# Nanobody substitutions against a RelE/ParE family toxin

The target is a type II toxin-antitoxin system RelE/ParE family toxin from Paraburkholderia.

Target sequence: MNAKVIVANKAMADLGAIWKGVTKYHDDASAYRTINALLDEAERLGQETTQRLGEQVDGFDGPPAREIYRWVCLAGRYELHYEVLPAYAMQPATVAILRASHARKDR

Starting nanobody, numbered sequentially: QVQLVESGGGLVQVGGSLRLSCVVSGSASSLLIMGWYRQAPGKRREMVADIFNNGVAFYAGSVKGRFTISRDNAKKTSYLQMNNVKPEDTGVYYCRLRSSQEYWGQGTQVTVSS

In silico complex, binder last:
């Protein structure tokens, strides 16, 4: 069973900012392709698989451990941070997209 | 609970016009991209048109110049105006909403006849 994919409010705002930036720097068609590709990657993260895409984020403090991943996508230009919430009762697992941004440049 | 309800499908003569509507009901946080897709018998579902919440629209090459997508954000509705229809336009038309989640309508049949 595929996980339910939800884009959190902060990630929705991130996508809006990406749209505006790509439109300003390039054009509307590039923004359209980029936003749709990011949303397609988000749906892909909810597909049933034997492994999670990306690297689990280290360094979280606090008692409840969270399963958070960083997925670098779109040829290394963007990254999604997402959380996996396990299946519960009759509900499928949930993939929550927490953030979307340009991929960080190394040092 | 979010639902997408298409209406306006039916029989239309070649060269004629038809207008499809899709109403979003329920509590959707953001209506980022509203779109129309279609599926002909034996074919894959294909994009027809998408419209972003600022009104910028995008079309499949096969319908550009003949179809127009629009949206009324206050009514949470998208429209697909189909002009100069061709037999190739026959199929089930689905509305799509890309928001905090992905939503699809149940589809409305469009049949182009001579």
């Amino acid at each position: 069973m595929n996980a339910k994919v939800i884009v959190a409010n902060k990630a929705m705002a991130d996508l809006g900012a990406i749209w505006k930036g790509v439109t300003k720097y390039h054009d509307d068609a590039s923004a359209y392709r980029t936003i749709n590709a990011l949303l397609d990657e988000a749906e892909r993260l909810g597909q049933e698989t034997t492994q999670r895409l990306g690297e689990q984020v280290d360094g979280f403090d606090g008692p409840p451990a969270r399963e958070i991943y960083r997925w670098v996508c779109l040829a290394g230009r963007y990254e999604l941070h997402y959380e996996v919430l396990p299946a519960y009762a009759m509900q499928p697992a949930t993939v929550a997209i927490l953030r979307a941004s340009h991929a960080r440049k190394d040092r | 609970q979010v639902q997408l309800v298409e209406s306006g499908g039916g029989l239309v003569q070649v060269g004629g016009s038809l207008r499809l509507s899709c109403v979003v009901s329920g509590s959707a946080s953001s209506l980022l991209i509203m779109g129309w897709y279609r599926q002909a018998p034996g074919k894959r579902r294909e994009m027809v048109a998408d419209i972003f919440n600022n009104g910028v629209a995008f079309y499949a090459g096969s319908v550009k110049g003949r179809f127009t997508i629009s949206r009324d954000n206050a009514k949470k509705t998208s429209y697909l105006q189909m002009n100069n229809v061709k037999p190739e336009d026959t199929g089930v038309y689905y509305c799509r909403l890309r928001s905090s989640q992905e939503y699809w309508g149940q589809g409305t049949q469009v049949t182009v006849s001579s």

All structures and outcomes here are computed predictions, not measurements of binding.

## Step 1: Leu32Pro/Phe52Tyr/Val56His

Leu32 in the binder's CDR1 touches target Met12, while CDR2's Phe52 and Val56 meet target Trp19 and Asp28, respectively. By the model, this variant is less likely to bind. Tyr52 gains contacts, but the pose shifts and CDR3 loses hydrogen bonds to target Asn36 and Val7, which may outweigh them.

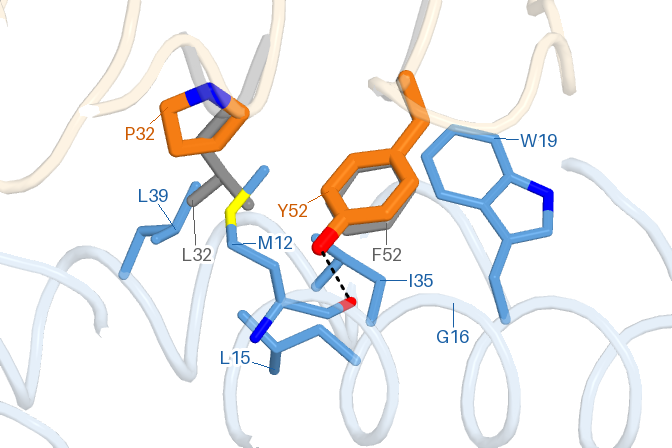
Phe52Tyr and Leu32Pro near target Met12, Trp19 and Leu39, with old side chains gray, new ones orange and target residues blue. These views use one predicted model apiece and draw its polar contacts as dashes; some don't hold up in repeat predictions, and the text doesn't count them.

## Step 2: Ser100Val/Gln101Arg

In CDR3, Ser100 forms a backbone hydrogen bond with target Val7, and Gln101 rests against target Lys4 and Ile6. Predicted binding is essentially unchanged, so the starting design remains the current lead. In a shifted pose, Val100 meets target Val5, Ala42 and Glu43 while Arg101 touches little, apparently an even trade.

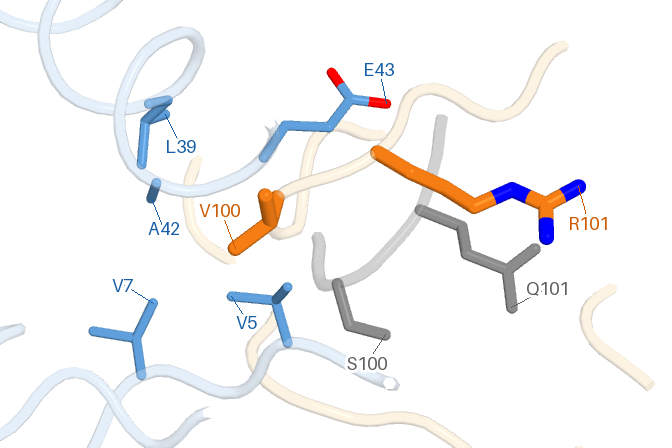
Ser100Val and Gln101Arg near target Val5, Val7 and Glu43.

## Step 3: Leu32Met/Phe52Val

The binder's Leu32 and Phe52 start against target Met12 and Trp19. The model makes this pair far less likely to bind. Met32 adds target Leu15 and Leu39, but little Val52 probably covers Trp19 less well than a ring does. CDR3's hydrogen bonds also rearrange.

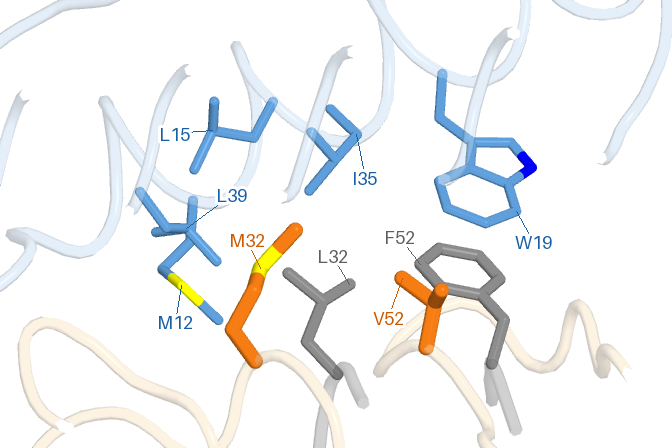
Leu32Met and Phe52Val near target Met12, Leu15 and Trp19.

## Step 4: Phe58Leu/Ser100Ala

CDR2's Phe58 lies across target Asp28, Ala29 and Tyr32, and Ser100 bonds to the target's Val7 backbone. Binding becomes much less likely in the model. The pose moves: Leu58 exchanges target Ala29 for Trp19, and Ala100 touches target Val5. Losing the Val7 bond without a larger side chain to compensate may contribute.

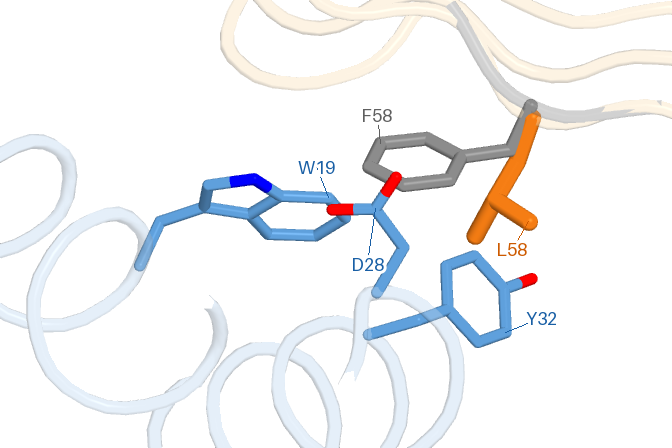
Phe58Leu near target Trp19, Asp28 and Tyr32.

## Step 5: Asp50Met/Gln101Leu/Glu102Arg

CDR2's Asp50 hydrogen-bonds to target Tyr32, Gln101 touches target Lys4 and Ile6, and Glu102 sits near the like-charged target Glu43. This variant is far less likely to bind, by the model, which cannot place it reliably. Methionine cannot reproduce the carboxylate's hydrogen bond, a possible cost exceeding any relief of charge repulsion.

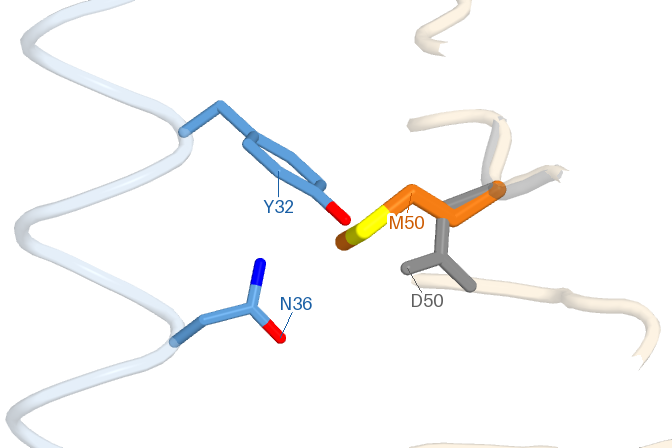
Asp50Met, overlaid on the earlier pose, near target Tyr32 and Asn36.

## Step 6: Asn53Tyr/Ser99Thr/Ser100Val

CDR2's Asn53 has no stable partner, CDR3's Ser99 grazes target Val7 and Met12, and Ser100 holds its backbone bond. The model rates the variant more likely to bind, making it the current lead. Tyr53 hydrogen-bonds to the backbone of target Met12 and Ala13, and the shifted pose repeats Val100's contacts from step 2. Since that step brought no gain, Tyr53 is a plausible contributor, though it is not tested alone.

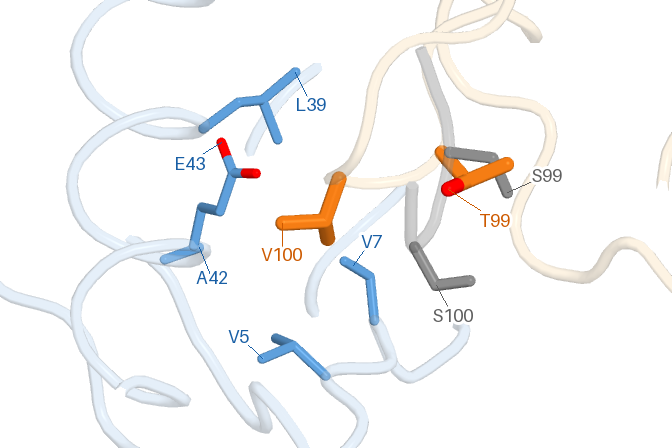
Ser100Val and Ser99Thr near target Val5, Val7, Ala42 and Glu43.

## Step 7: Ser29Ile/Ser30Asn

In CDR1, Ser29 only brushes target Ile6, and Ser30 hydrogen-bonds to the target's Val7 backbone. The predicted likelihood of binding rises, and both substitutions join the current lead. Ile29 settles against Ile6, while Asn30 keeps the bond and also leans on Val7. Together they probably cover this hydrophobic strand better.

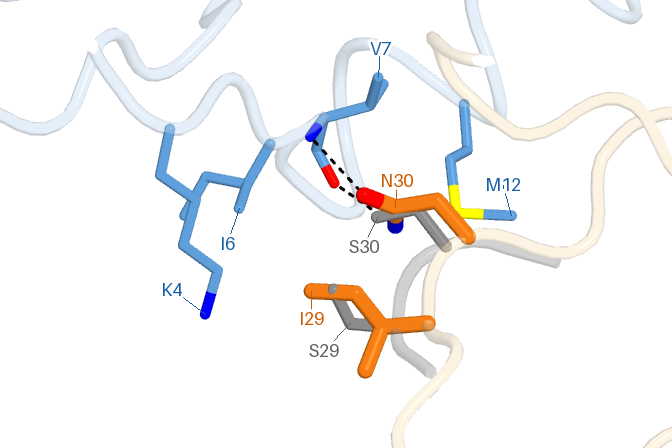
Ser30Asn and Ser29Ile near target Ile6 and Val7.

## Step 8: Phe52Leu/Phe58Val

Phe52 now touches target Leu15, Gly16, Trp19 and Ile35, while Phe58 still covers target Asp28, Ala29 and Tyr32. The model finds binding about equally likely, and the current lead stands. Leu52 keeps only Trp19, but Val58 reaches it too, and binder Arg96 gains a hydrogen bond to target Tyr32, perhaps balancing the loss.

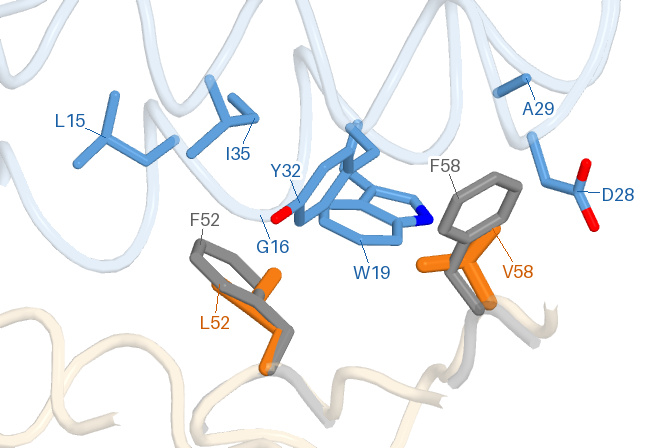
Phe58Val and Phe52Leu near target Trp19, Tyr32 and Ile35.

## Step 9: Ile29Gly/Leu32Ala/Phe58Gln

Ile29 contacts target Ile6, Leu32 meets target Met12, Leu15 and Leu39, and Phe58 sits by target Tyr32. The modelled chance of binding drops sharply. Gly29 loses its partner and Ala32 retains only Met12. Gln58's new hydrogen bond to the target's Ala29 backbone seemingly cannot repay so much lost hydrophobic surface.

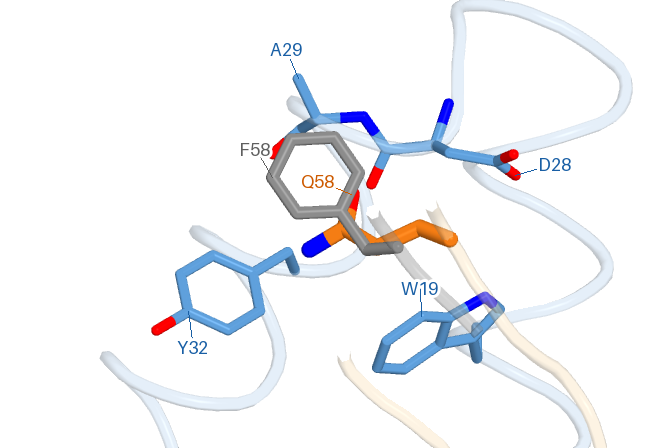
Phe58Gln near target Asp28, Ala29 and Tyr32.

## Step 10: Ile33Phe/Val56Asp/Phe58Val/Gln101Arg

CDR1's Ile33 skims target Ile35, Asn36 and Leu39, and Val56 touches target Trp19. Phe58 covers target Asp28, Ala29 and Tyr32, while Gln101 hardly reaches target Glu43. By the model, this combination is more likely to bind, and it becomes the current lead.

Phe33 spans target Trp19, Tyr32, Ile35, Asn36 and Leu39. Asp56 hydrogen-bonds to target Trp19 and forms a salt bridge with target Lys20. Val58 behaves as in step 8, and Arg101 stays peripheral. Fuller packing and complementary charge could both help, but their shares cannot be separated.

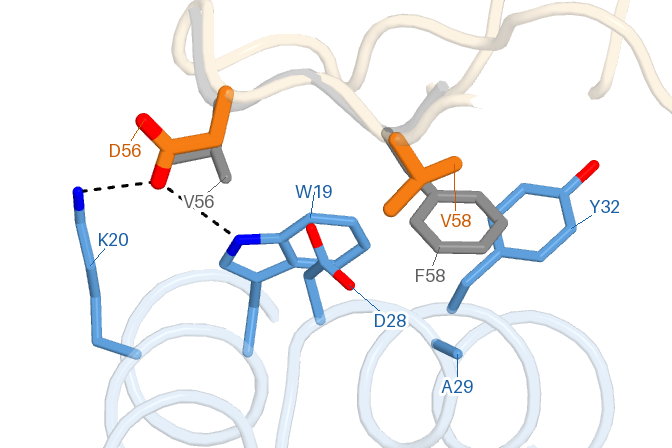
Phe58Val and Val56Asp near target Trp19, Lys20 and Tyr32.

## Step 11: Asp50Tyr/Tyr53Arg/Asp56Thr/Arg98Lys

Asp50 and Tyr53 hydrogen-bond to target Tyr32 and Met12. Asp56 pairs with target Lys20, and CDR3's Arg98 with target Asp40 and Glu43. The model judges binding far less likely and finds no dependable arrangement. Disturbing these polar anchors together is the probable cause, even though lysine preserves arginine's charge.

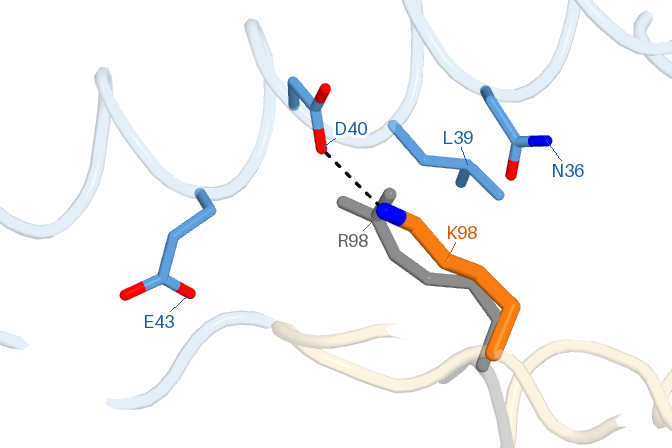
Arg98Lys near target Leu39, Asp40 and Glu43.

## Step 12: Ala28Val/Ile29Glu/Leu32Phe/Val58Asp

CDR1's Ala28 lacks a steady contact, Ile29 touches target Ile6, and Leu32 meets target Met12 and Leu39. Val58 contacts target Trp19, Asp28 and Tyr32. Modelled binding hardly changes, so the current lead stays. Val28 remains idle and Glu29 leaves Ile6, but Phe32 adds target Val7 and Leu15, possibly compensating. The contacts do not explain why Asp58 is tolerated beside the target's acidic Asp28.

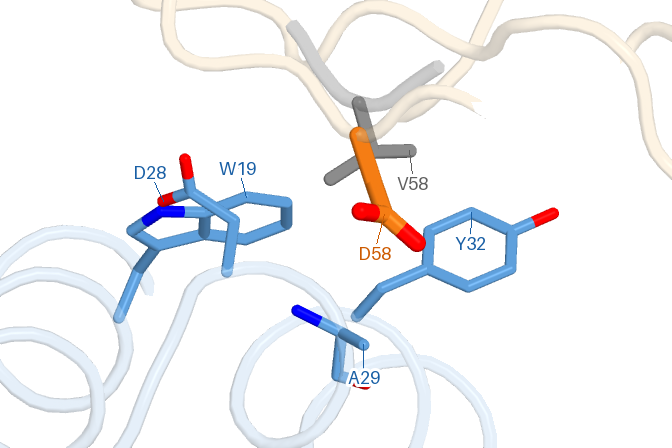
Val58Asp near target Asp28, Ala29 and Tyr32.

## Step 13: Asp50Pro/Phe52Thr/Tyr53His/Val58Ile

Asp50 and Tyr53 bond to target Tyr32 and Met12, Phe52 touches target Leu15, Trp19 and Ile35, and Val58 adjoins target Trp19, Asp28 and Tyr32. The result is less likely to bind, according to the model. Ile58 preserves its contacts, but Thr52 keeps only Trp19. Positions 50, 53 and 56 all lose their hydrogen bonds, probably loosening CDR2's hold.

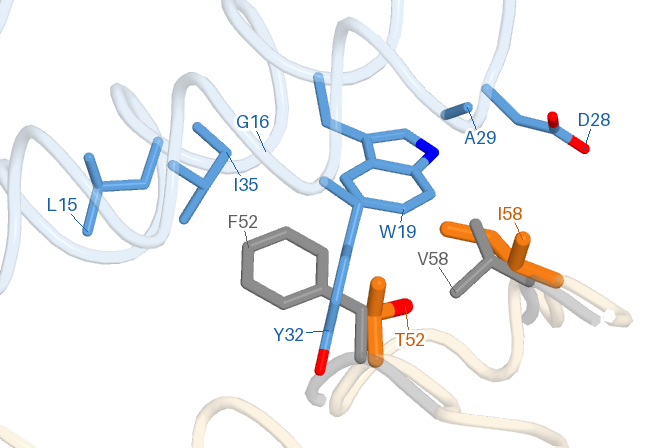
Val58Ile and Phe52Thr near target Leu15, Trp19 and Tyr32.

## Step 14: Asn30Gly/Phe52Glu/Arg96Lys

Asn30 bonds to the target's Val7 backbone, Phe52 occupies the hydrophobic patch around target Trp19, and CDR3's Arg96 hydrogen-bonds to target Tyr32 and Asn36. Here the model sees a much lower likelihood of binding. Gly30 disengages, Glu52 touches only Trp19, and Lys96 merely grazes Tyr32. Lost bonds and a charge on a nonpolar patch may each contribute.

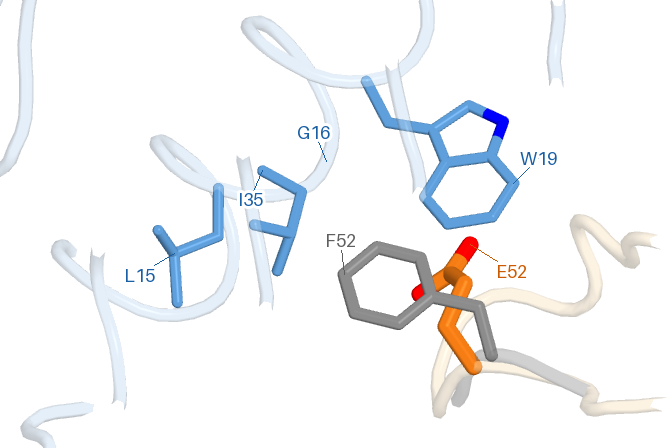
Phe52Glu near target Leu15, Trp19 and Ile35.

## Step 15: Phe33Tyr/Asp50Asn/Tyr53His/Val100Ser

Phe33 reaches from target Trp19 to Leu39, Asp50 and Tyr53 bond to target Tyr32 and Met12, and Val100 meets target Val5, Ala42 and Glu43. Binding is predicted to be far less likely, with no trustworthy pose. A buried hydroxyl at 33 or the lost charge at 50 could be responsible, but no structure settles it.

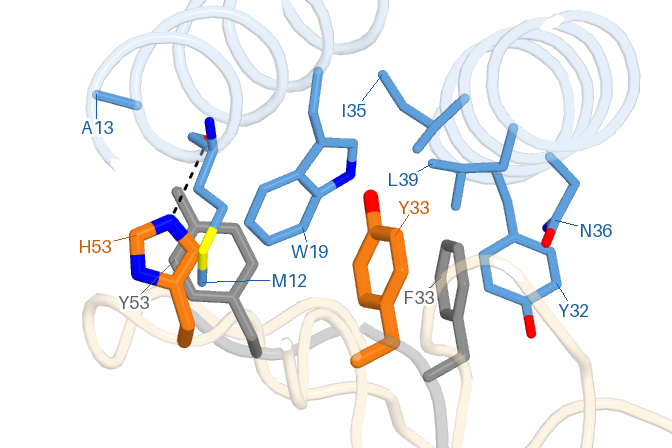
Phe33Tyr and Tyr53His near target Met12, Trp19 and Tyr32.

## Step 16: Leu32Phe/Asn54Met

Leu32 contacts target Met12 and Leu39, while CDR2's Asn54 lightly touches target Trp19 and Lys20. By the model, binding is about as likely as before, and neither substitution is kept. Phe32 again adds target Val7 and Leu15, and Met54 lies against target Gly16, Trp19 and Lys20. Binder Asp56 loses its salt bridge, which may cancel these gains.

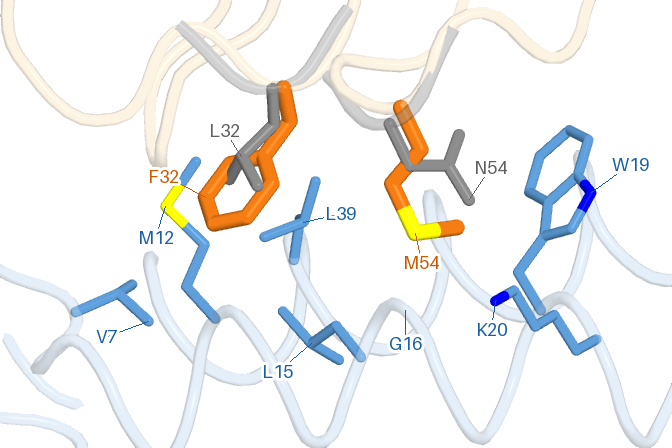
Leu32Phe and Asn54Met near target Met12, Leu15, Trp19 and Lys20.

## What this target wants from a binder

The best design comes from step 10 and carries the substitutions of steps 6, 7 and 10. Its predicted interface is confident, and the model considers it far more likely to bind than the start.

Final sequence: QVQLVESGGGLVQVGGSLRLSCVVSGSAINLLFMGWYRQAPGKRREMVADIFYNGDAVYAGSVKGRFTISRDNAKKTSYLQMNNVKPEDTGVYYCRLRTVREYWGQGTQVTVSS

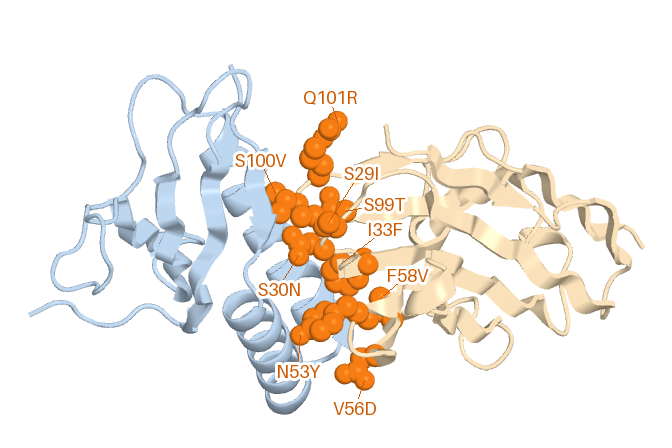
The final complex, with the target pale blue, the binder pale orange and side chains that differ from the start as orange spheres.

The predictions favor a hydrophobic center, with the binder's Leu32, Phe33 and Phe52 covering target Met12, Leu15, Trp19, Ile35 and Leu39. Phenylalanine at 32 and leucine at 52 appear tolerable in combination with other changes. Along the target's strand, they favor nonpolar Ile29 and Val100, with Asn30 bonding to the backbone.

Around that center, the favored design has matched polar partners. Binder Asp50, Arg96 and framework Tyr37 hydrogen-bond to target Tyr32, and Tyr53 to the target's Met12 backbone. Binder Asp56 faces target Lys20, and Arg98 faces target Asp40 and Glu43. Position 58 gives mixed results, with valine a reasonable choice.

The predictions argue against replacing Asp50, shrinking 32, putting small or charged residues at 52, or swapping the interface arginines for lysine. Because every step combines substitutions, each of these preferences remains an inference.